# Mutating a minibinder against a bacterial DUF86 domain-containing protein

The binder covers a mostly helical surface of its target, a bacterial DUF86 domain-containing protein. Methionine, valine, leucine and proline provide nonpolar patches there, among polar and charged side chains. The 76-residue minibinder lays its first helix across this surface, with further contacts from its second. All structures and outcomes here are computed predictions, not laboratory measurements.

Target sequence: MSDRRLADYLNHMRQAAADACGFVDGLSKGDFLADKRTQQAVVMSLIVIGEAATKVMDGYAEFTQAHPDVPWRSMRGMRNRIAHGYFDINLDVVWETVQTALPNLLQLLGTVRNNDDASHP

Starting binder: SKELEAKARRARFATIVYKYFLKLLIPNDMVDDEDADVSGLKDEEPKADIRNAQKEYKIFKKKYKKYKKLAKEANQ

Co-folded model of the target and the binder:
């Protein structure tokens, strides 16, 4: 039962990252900076990622300790930064995050899903 | 070896993710400054997570360089 909830949070993180990448697919940076609707959709995806990471940290500390290469605390910090400083957020950096960081986060989260060494042979 | 290559890849993925998340949290000129002092930033609430992000970014940058080098040497 608790493993299903963890899997759901991890799936929420992966889906939000994939959604953000999809929202900007085919856009230039200039298109993104001029498109407030897409900006808000991407920012919401970042919030979902951070909220899911917070849930994993709160409920599954042993799992987060086993995967220190996933930036759990940074994702929580990102969500908190957006919640408290939304109007100050740097959209140039948001664009870079979606173009570069989120694809790499998906790679990290893919390996976590594989349960590497769960039963070490 | 394949194991060293996998470690290098994960360290690279982590380095990149930490870098760009840190860019969202602090001024860009502080991101690669190992001695950057974040105590004067406006949003006091995330400072512990920011300090953790700075520390982990530095750690994974070093791990990436280490494992990349070791993997290259093992392939010679």

Each round mutates the template, the best binder so far, and is compared with it. Numbered residues belong to the binder unless identified as the target's.

## Round 1: Arg10 to Val, Val17 to Tyr

On the first helix, Arg10 forms a salt bridge with target Asp69, touches target Leu108 and hydrogen-bonds to target Thr111. Val17 rests against target Pro71, Asn104 and Leu105. How do valine and tyrosine fare?

Result: The variant ranks far lower, with no reliable binding pose. Lost charge or crowding could each be responsible.

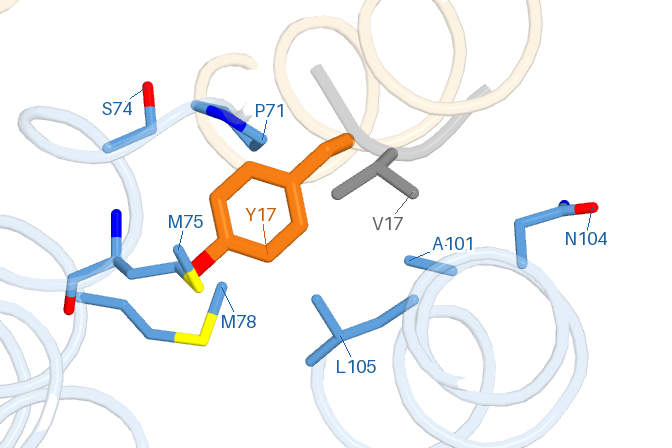
Val17 to Tyr near target Pro71, Asn104 and Leu105, with the old side chain gray, the new one orange and target residues blue. Here and below, any dashes link polar atoms that lie close in one sampled model; only those that persist from model to model count as bonds in the text.

## Round 2: Asp49 to Gln

Asp49, on the second helix, makes salt bridges with target Arg73 and Arg76. What does a neutral amide do here?

Result: The modelled interaction gets much weaker, and the binder cannot be placed confidently. The negative charge probably matters beside these arginines.

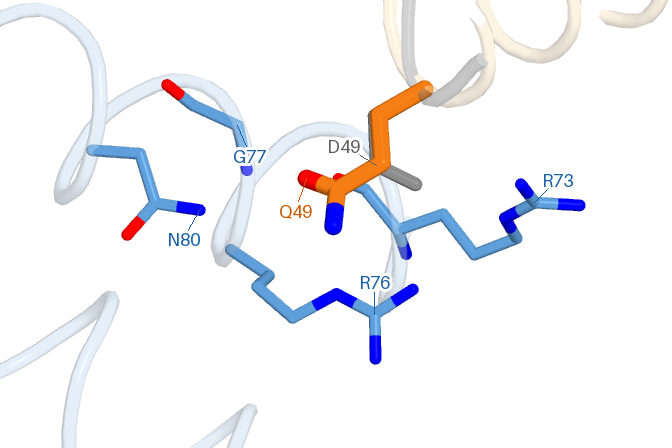
Asp49 to Gln, overlaid on the template's pose, near target Arg73 and Arg76.

## Round 3: Arg10 to Met

Arg10 reaches target Asp69, Leu108 and Thr111. How does long, uncharged methionine compare?

Result: It comes out far behind in the prediction. Met10 still touches target Leu108 and Thr111, but the salt bridge disappears, as does the one between Asp49 and target Arg73. Length without charge seems insufficient.

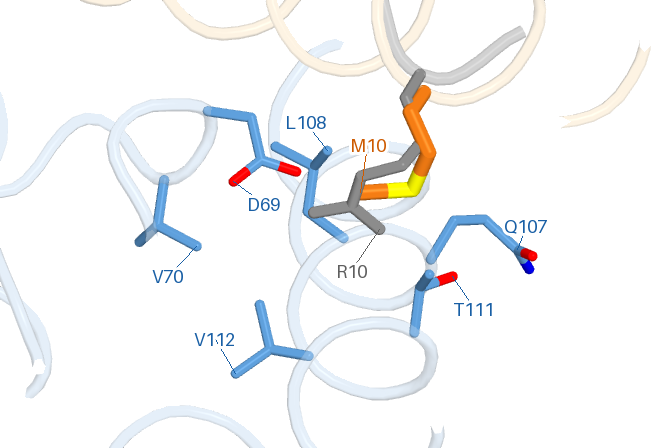
Arg10 to Met beside target Asp69, Leu108 and Thr111.

## Round 4: Val17 to Met, Asp49 to Gln

Val17 meets target Pro71, Asn104 and Leu105, while Asp49 pairs with two target arginines. What follows when both change?

Result: The pair is expected to reduce affinity greatly. Met17 adds contacts with target Ala101 and Leu108, but Gln49 only grazes the arginines. As in round 2, the missing charge is a likely cause.

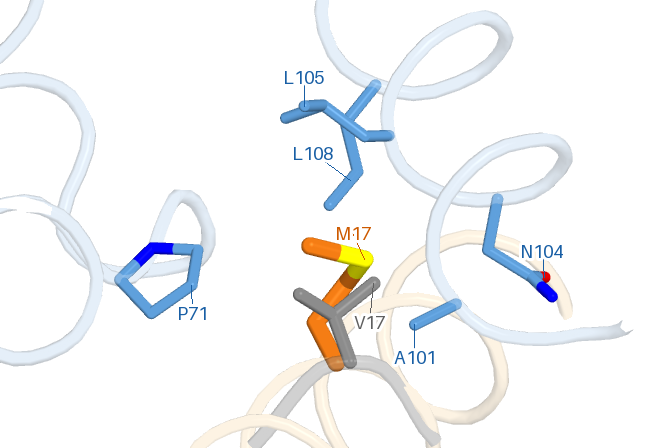
Val17 to Met among target Pro71, Ala101, Asn104, Leu105 and Leu108.

## Round 5: Ile16 to Trp

Ile16, on the first helix, lies against target Thr100 and Asn104. What does a large aromatic side chain bring?

Result: The design ranks far lower. Trp16 keeps only target Thr100, and Phe21 loses target Pro71, Ser74 and Thr97, suggesting that the bulk disturbs how the helix sits.

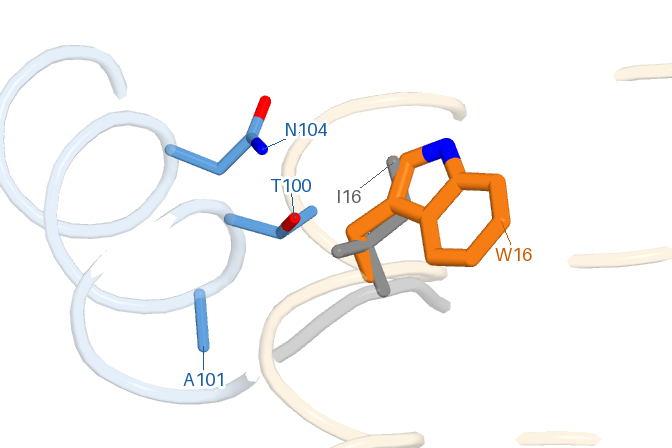
Ile16 to Trp near target Thr100, Ala101 and Asn104.

## Round 6: Arg10 to Tyr

Arg10 makes polar contacts with target Asp69 and Thr111. How does tyrosine, also a hydrogen-bond donor, perform?

Result: The modelled interaction gets much weaker, leaving no dependable pose. A hydroxyl presumably cannot replace the positive charge.

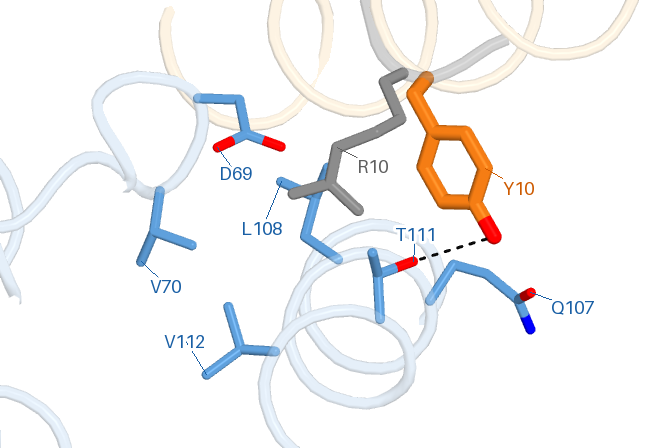
Arg10 to Tyr near target Asp69, Leu108 and Thr111.

## Round 7: Phe21 to Pro, Leu24 to Tyr

On the first helix, Phe21 covers target Pro71, Ser74, Met75, Met78 and Thr97, and Leu24 covers target Met78, Val93, Val94 and Thr97. What happens with proline and tyrosine?

Result: This variant falls far behind in the prediction, and its placement is uncertain. Proline may distort the helix and tyrosine may not fit, but their effects cannot be separated.

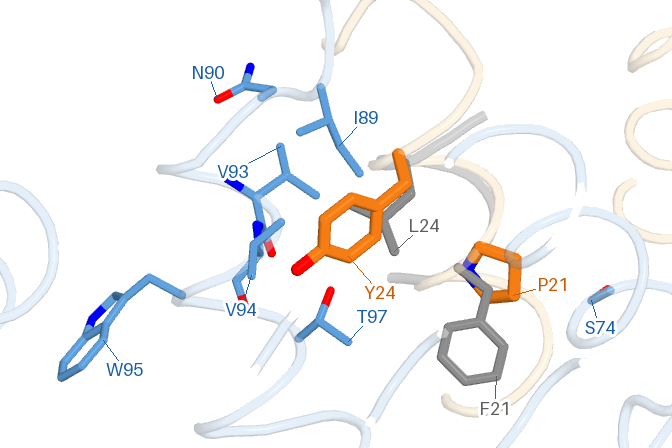
Phe21 to Pro and Leu24 to Tyr, overlaid on the template's pose, near target Ser74, Val93, Val94 and Thr97.

## Round 8: Arg10 to Tyr, Asn52 to Gln

Arg10 pairs with target Asp69, and Asn52, on the second helix, leans on target Arg73. Where does this double mutant rank?

Result: It ranks lower. Tyr10 hydrogen-bonds to target Thr111 but forms no salt bridge, while Gln52 retains target Arg73. The contacts do not clearly explain why the setback is smaller than with Tyr10 alone.

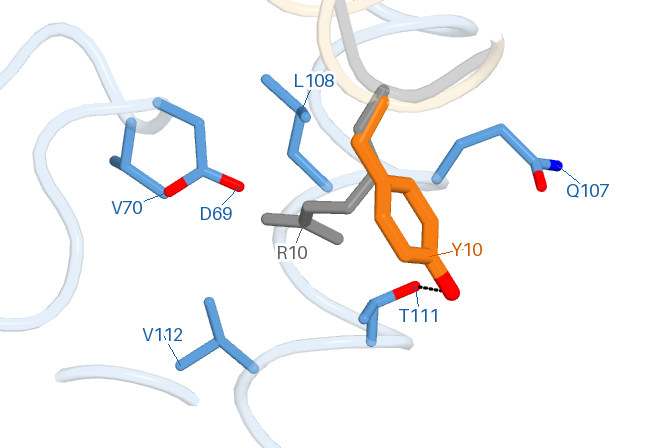
Arg10 to Tyr beside target Asp69, Gln107 and Thr111.

## Round 9: Val17 to Ile, Tyr20 to His

Val17 touches target Pro71, Asn104 and Leu105. One turn along, Tyr20 touches target Glu96, Thr100 and Ala101. What if the first grows and the second shrinks?

Result: The change is expected to reduce affinity. Ile17 adds target Ala101 and Leu108, and His20 keeps tyrosine's partners, so the contacts leave the decline unexplained.

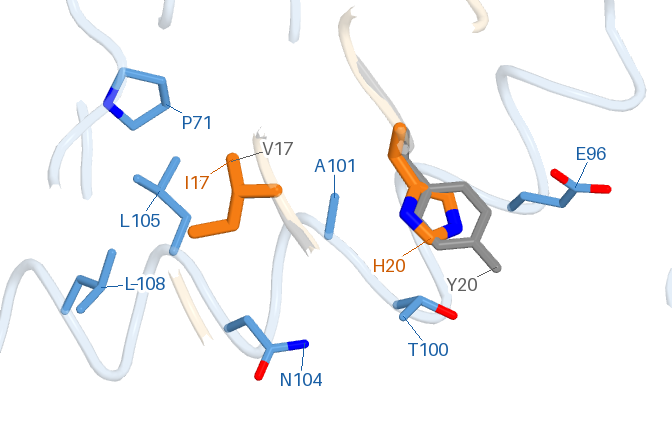
Val17 to Ile and Tyr20 to His near target Pro71, Glu96, Thr100 and Ala101.

## Round 10: Phe13 to Ser

Phe13, on the first helix, lies over target Asn104, Gln107 and Leu108. How does a small polar residue compare?

Result: Serine comes out ahead in the prediction and enters the template. It hydrogen-bonds to target Asn104 and Gln107, while Ala14 gains target Leu108 and Val17 gains target Ala101. A hydroxyl probably suits these amides and may let the helix settle closer.

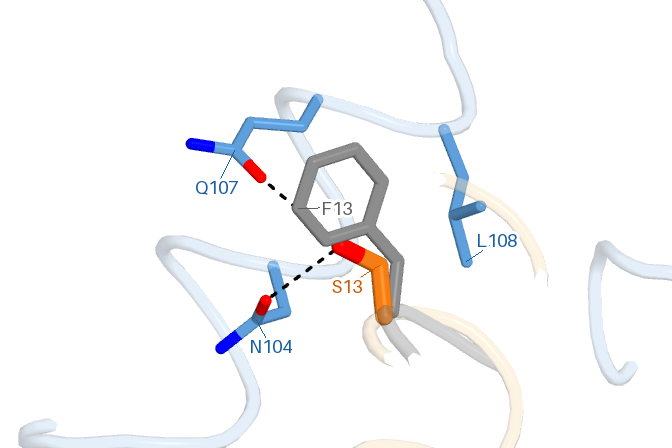
Phe13 to Ser beside target Asn104, Gln107 and Leu108.

## Round 11: Phe21 to Leu, Phe60 to Trp

Phe21 occupies the patch around target Met75 and Met78. Phe60, on the second helix, meets the target loop at Pro68 and Asp69. What do leucine and tryptophan do?

Result: The modelled interaction gets stronger, and both mutations carry forward. Leu21 touches target Pro71, Ser74, Met75 and Met78, and Trp60 keeps the loop contacts. Either may fit better, though neither gains a partner.

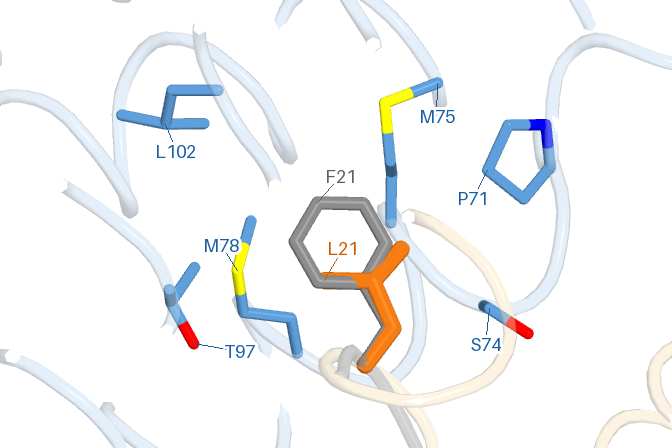
Phe21 to Leu among target Pro71, Ser74, Met75 and Met78.

## Round 12: Arg10 to Phe, Asp49 to Leu

Arg10 and Asp49 form salt bridges with target Asp69 and Arg73, respectively. How do hydrophobic replacements fare?

Result: They rank far lower. Phe10 touches target Asp69, Leu108 and Thr111, and Leu49 touches target Arg73 and Gly77. Packing apparently cannot make up for the lost charge pairs.

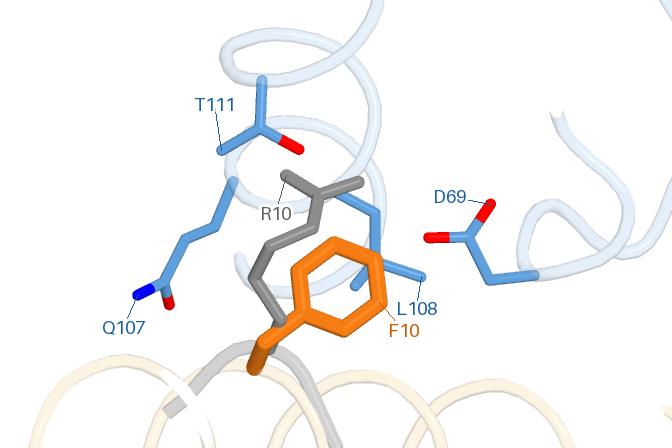
Arg10 to Phe near target Asp69, Leu108 and Thr111.

## Round 13: Arg10 to Glu, Leu24 to Lys

Arg10 faces target Asp69, and Leu24 nestles against target Met78, Val93, Val94 and Thr97. What comes of reversing one charge and adding another?

Result: The mutations are expected to reduce affinity sharply, and no reliable pose emerges. Glutamate may repel the aspartate, and lysine is likely costly to bury in a nonpolar patch.

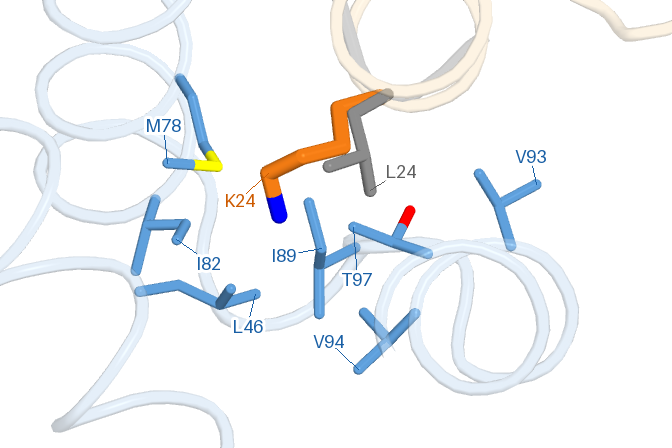
Leu24 to Lys, overlaid on the template's pose, near target Met78, Val93 and Val94.

## Round 14: Ser13 to Val

Ser13 hydrogen-bonds to target Asn104 and Gln107. How does small, nonpolar valine compare?

Result: Valine comes out behind in the prediction. It touches both residues and target Leu108 without hydrogen bonding, which suggests that polarity matters here.

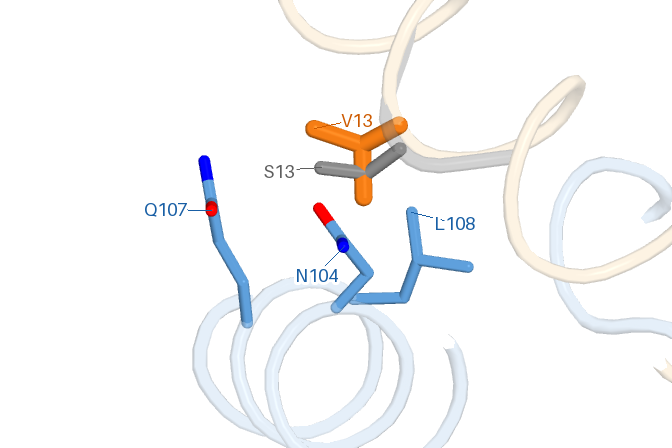
Ser13 to Val beside target Asn104, Gln107 and Leu108.

## Round 15: Lys23 to Leu, Leu25 to Tyr

Late in the first helix, Lys23 touches target Val93 and pairs with target Glu96, while Leu25 meets target Ser74 and Gly77. What does replacing both do?

Result: The modelled interaction gets weaker. Leu23 keeps only target Val93. Tyr25 hydrogen-bonds to the backbone of target Gly77 and reaches target Arg81, but Leu24 loses target Val94 and Thr97. That loss or the missing salt bridge may outweigh the gains.

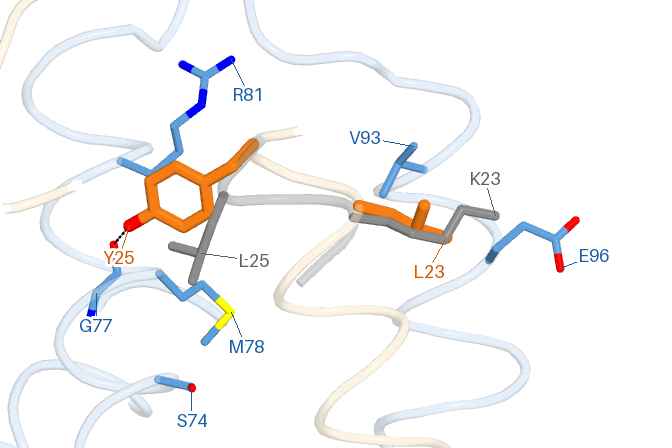
Lys23 to Leu and Leu25 to Tyr near target Gly77, Arg81, Val93 and Glu96.

## Round 16: Arg10 to Lys, Ser13 to Asn

Arg10 engages target Asp69, Leu108 and Thr111, and Ser13 hydrogen-bonds to target Asn104 and Gln107. Where do lysine and asparagine rank?

Result: The variant ranks about level, and the template stays. Lys10 touches target Asp69, and Asn13 touches target Asn104 and Leu108, without the former salt bridge or hydrogen bonds. Keeping charge and polarity may matter more than those exact bonds.

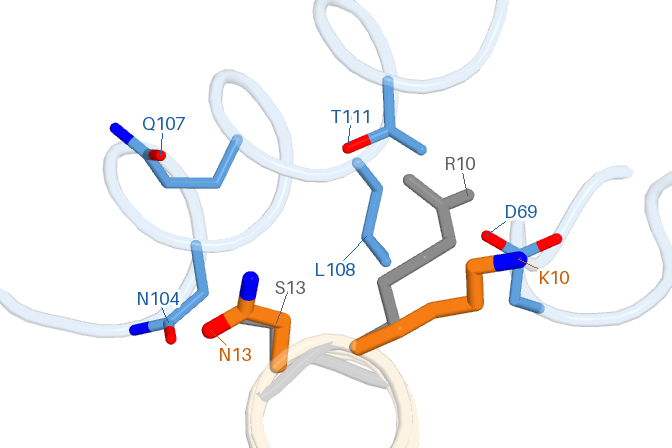
Arg10 to Lys and Ser13 to Asn near target Asp69, Asn104 and Leu108.

## Round 17: Ile26 to Leu, Pro46 to Leu

Neither Ile26, in a loop, nor Pro46, in the second helix, touches the target consistently. What effect do two leucines have?

Result: They are expected to enhance affinity, and both join the template. Leu46 rests against target Arg81, which Leu26 only brushes. The added packing may help, as may removing a helical proline, but neither mutation is tested alone.

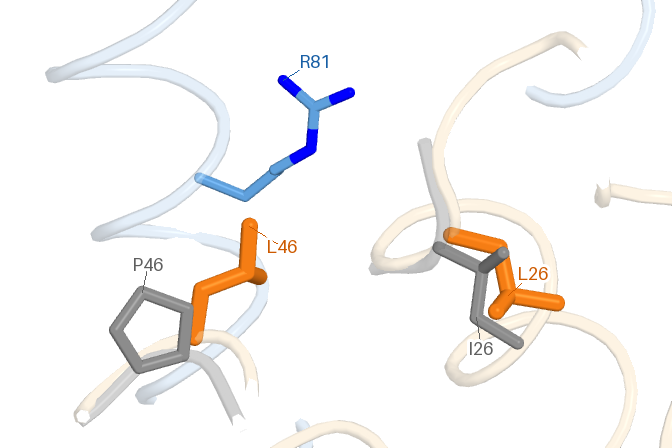
Ile26 to Leu and Pro46 to Leu beside target Arg81.

## Round 18: Ala14 to Lys, Val31 to Tyr

Ala14, on the first helix, touches target Asp69, and loop residue Val31 skims target Asn90. How do larger side chains fare?

Result: The design ranks lower. Lys14 forms a salt bridge with target Asp69 and hydrogen-bonds to the backbone of target Pro68, while Tyr31 reaches target Val93. However, Arg10 loses target Leu108 and Val17 loses target Pro71, so the new contacts may displace more useful ones.

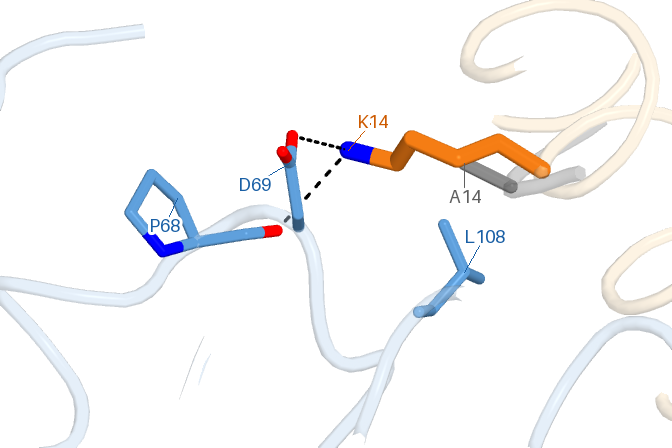
Ala14 to Lys near target Pro68, Asp69 and Leu108.

## The overall best design

The template from round 17 ranks far higher than the start and has a confidently predicted interface. It carries Phe13 to Ser, Phe21 to Leu, Ile26 to Leu, Pro46 to Leu and Phe60 to Trp.

Final binder: SKELEAKARRARSATIVYKYLLKLLLPNDMVDDEDADVSGLKDEELKADIRNAQKEYKIWKKKYKKYKKLAKEANQ

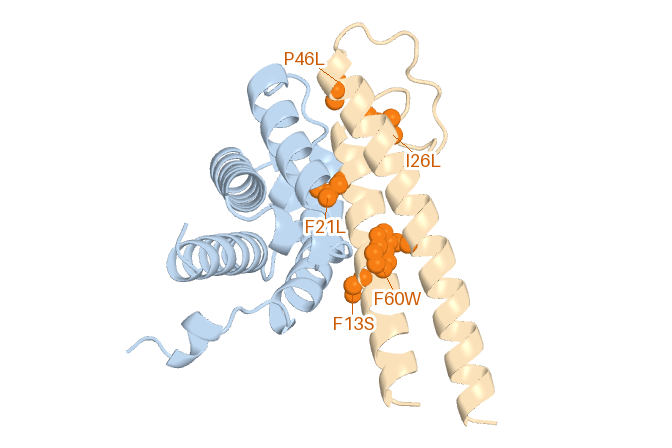
The final complex, with the target pale blue, the binder pale orange and side chains that differ from the start as orange spheres.

## What this target wants from a binder

The predictions favor complementary charges: a positive residue at binder position 10 beside target Asp69, Asp49 beside target Arg73, and possibly Lys23 beside target Glu96. Along the first helix, they favor Ile16, Val17, Leu21 and Leu24 as moderately sized nonpolar contacts, together with Tyr20, and a small polar residue at position 13 facing target Asn104. Leu46 against target Arg81 and Trp60 against the target loop complete the preferred interface, though these, like several first-helix choices, are judged only in paired mutations.

The predictions disfavor removing the charge at position 10 or 49, tryptophan at 16, and nonpolar residues at 13. Paired mutations also caution against tyrosine at 17, proline at 21, tyrosine or lysine at 24, and extra contacts that come at the expense of the first helix's existing packing.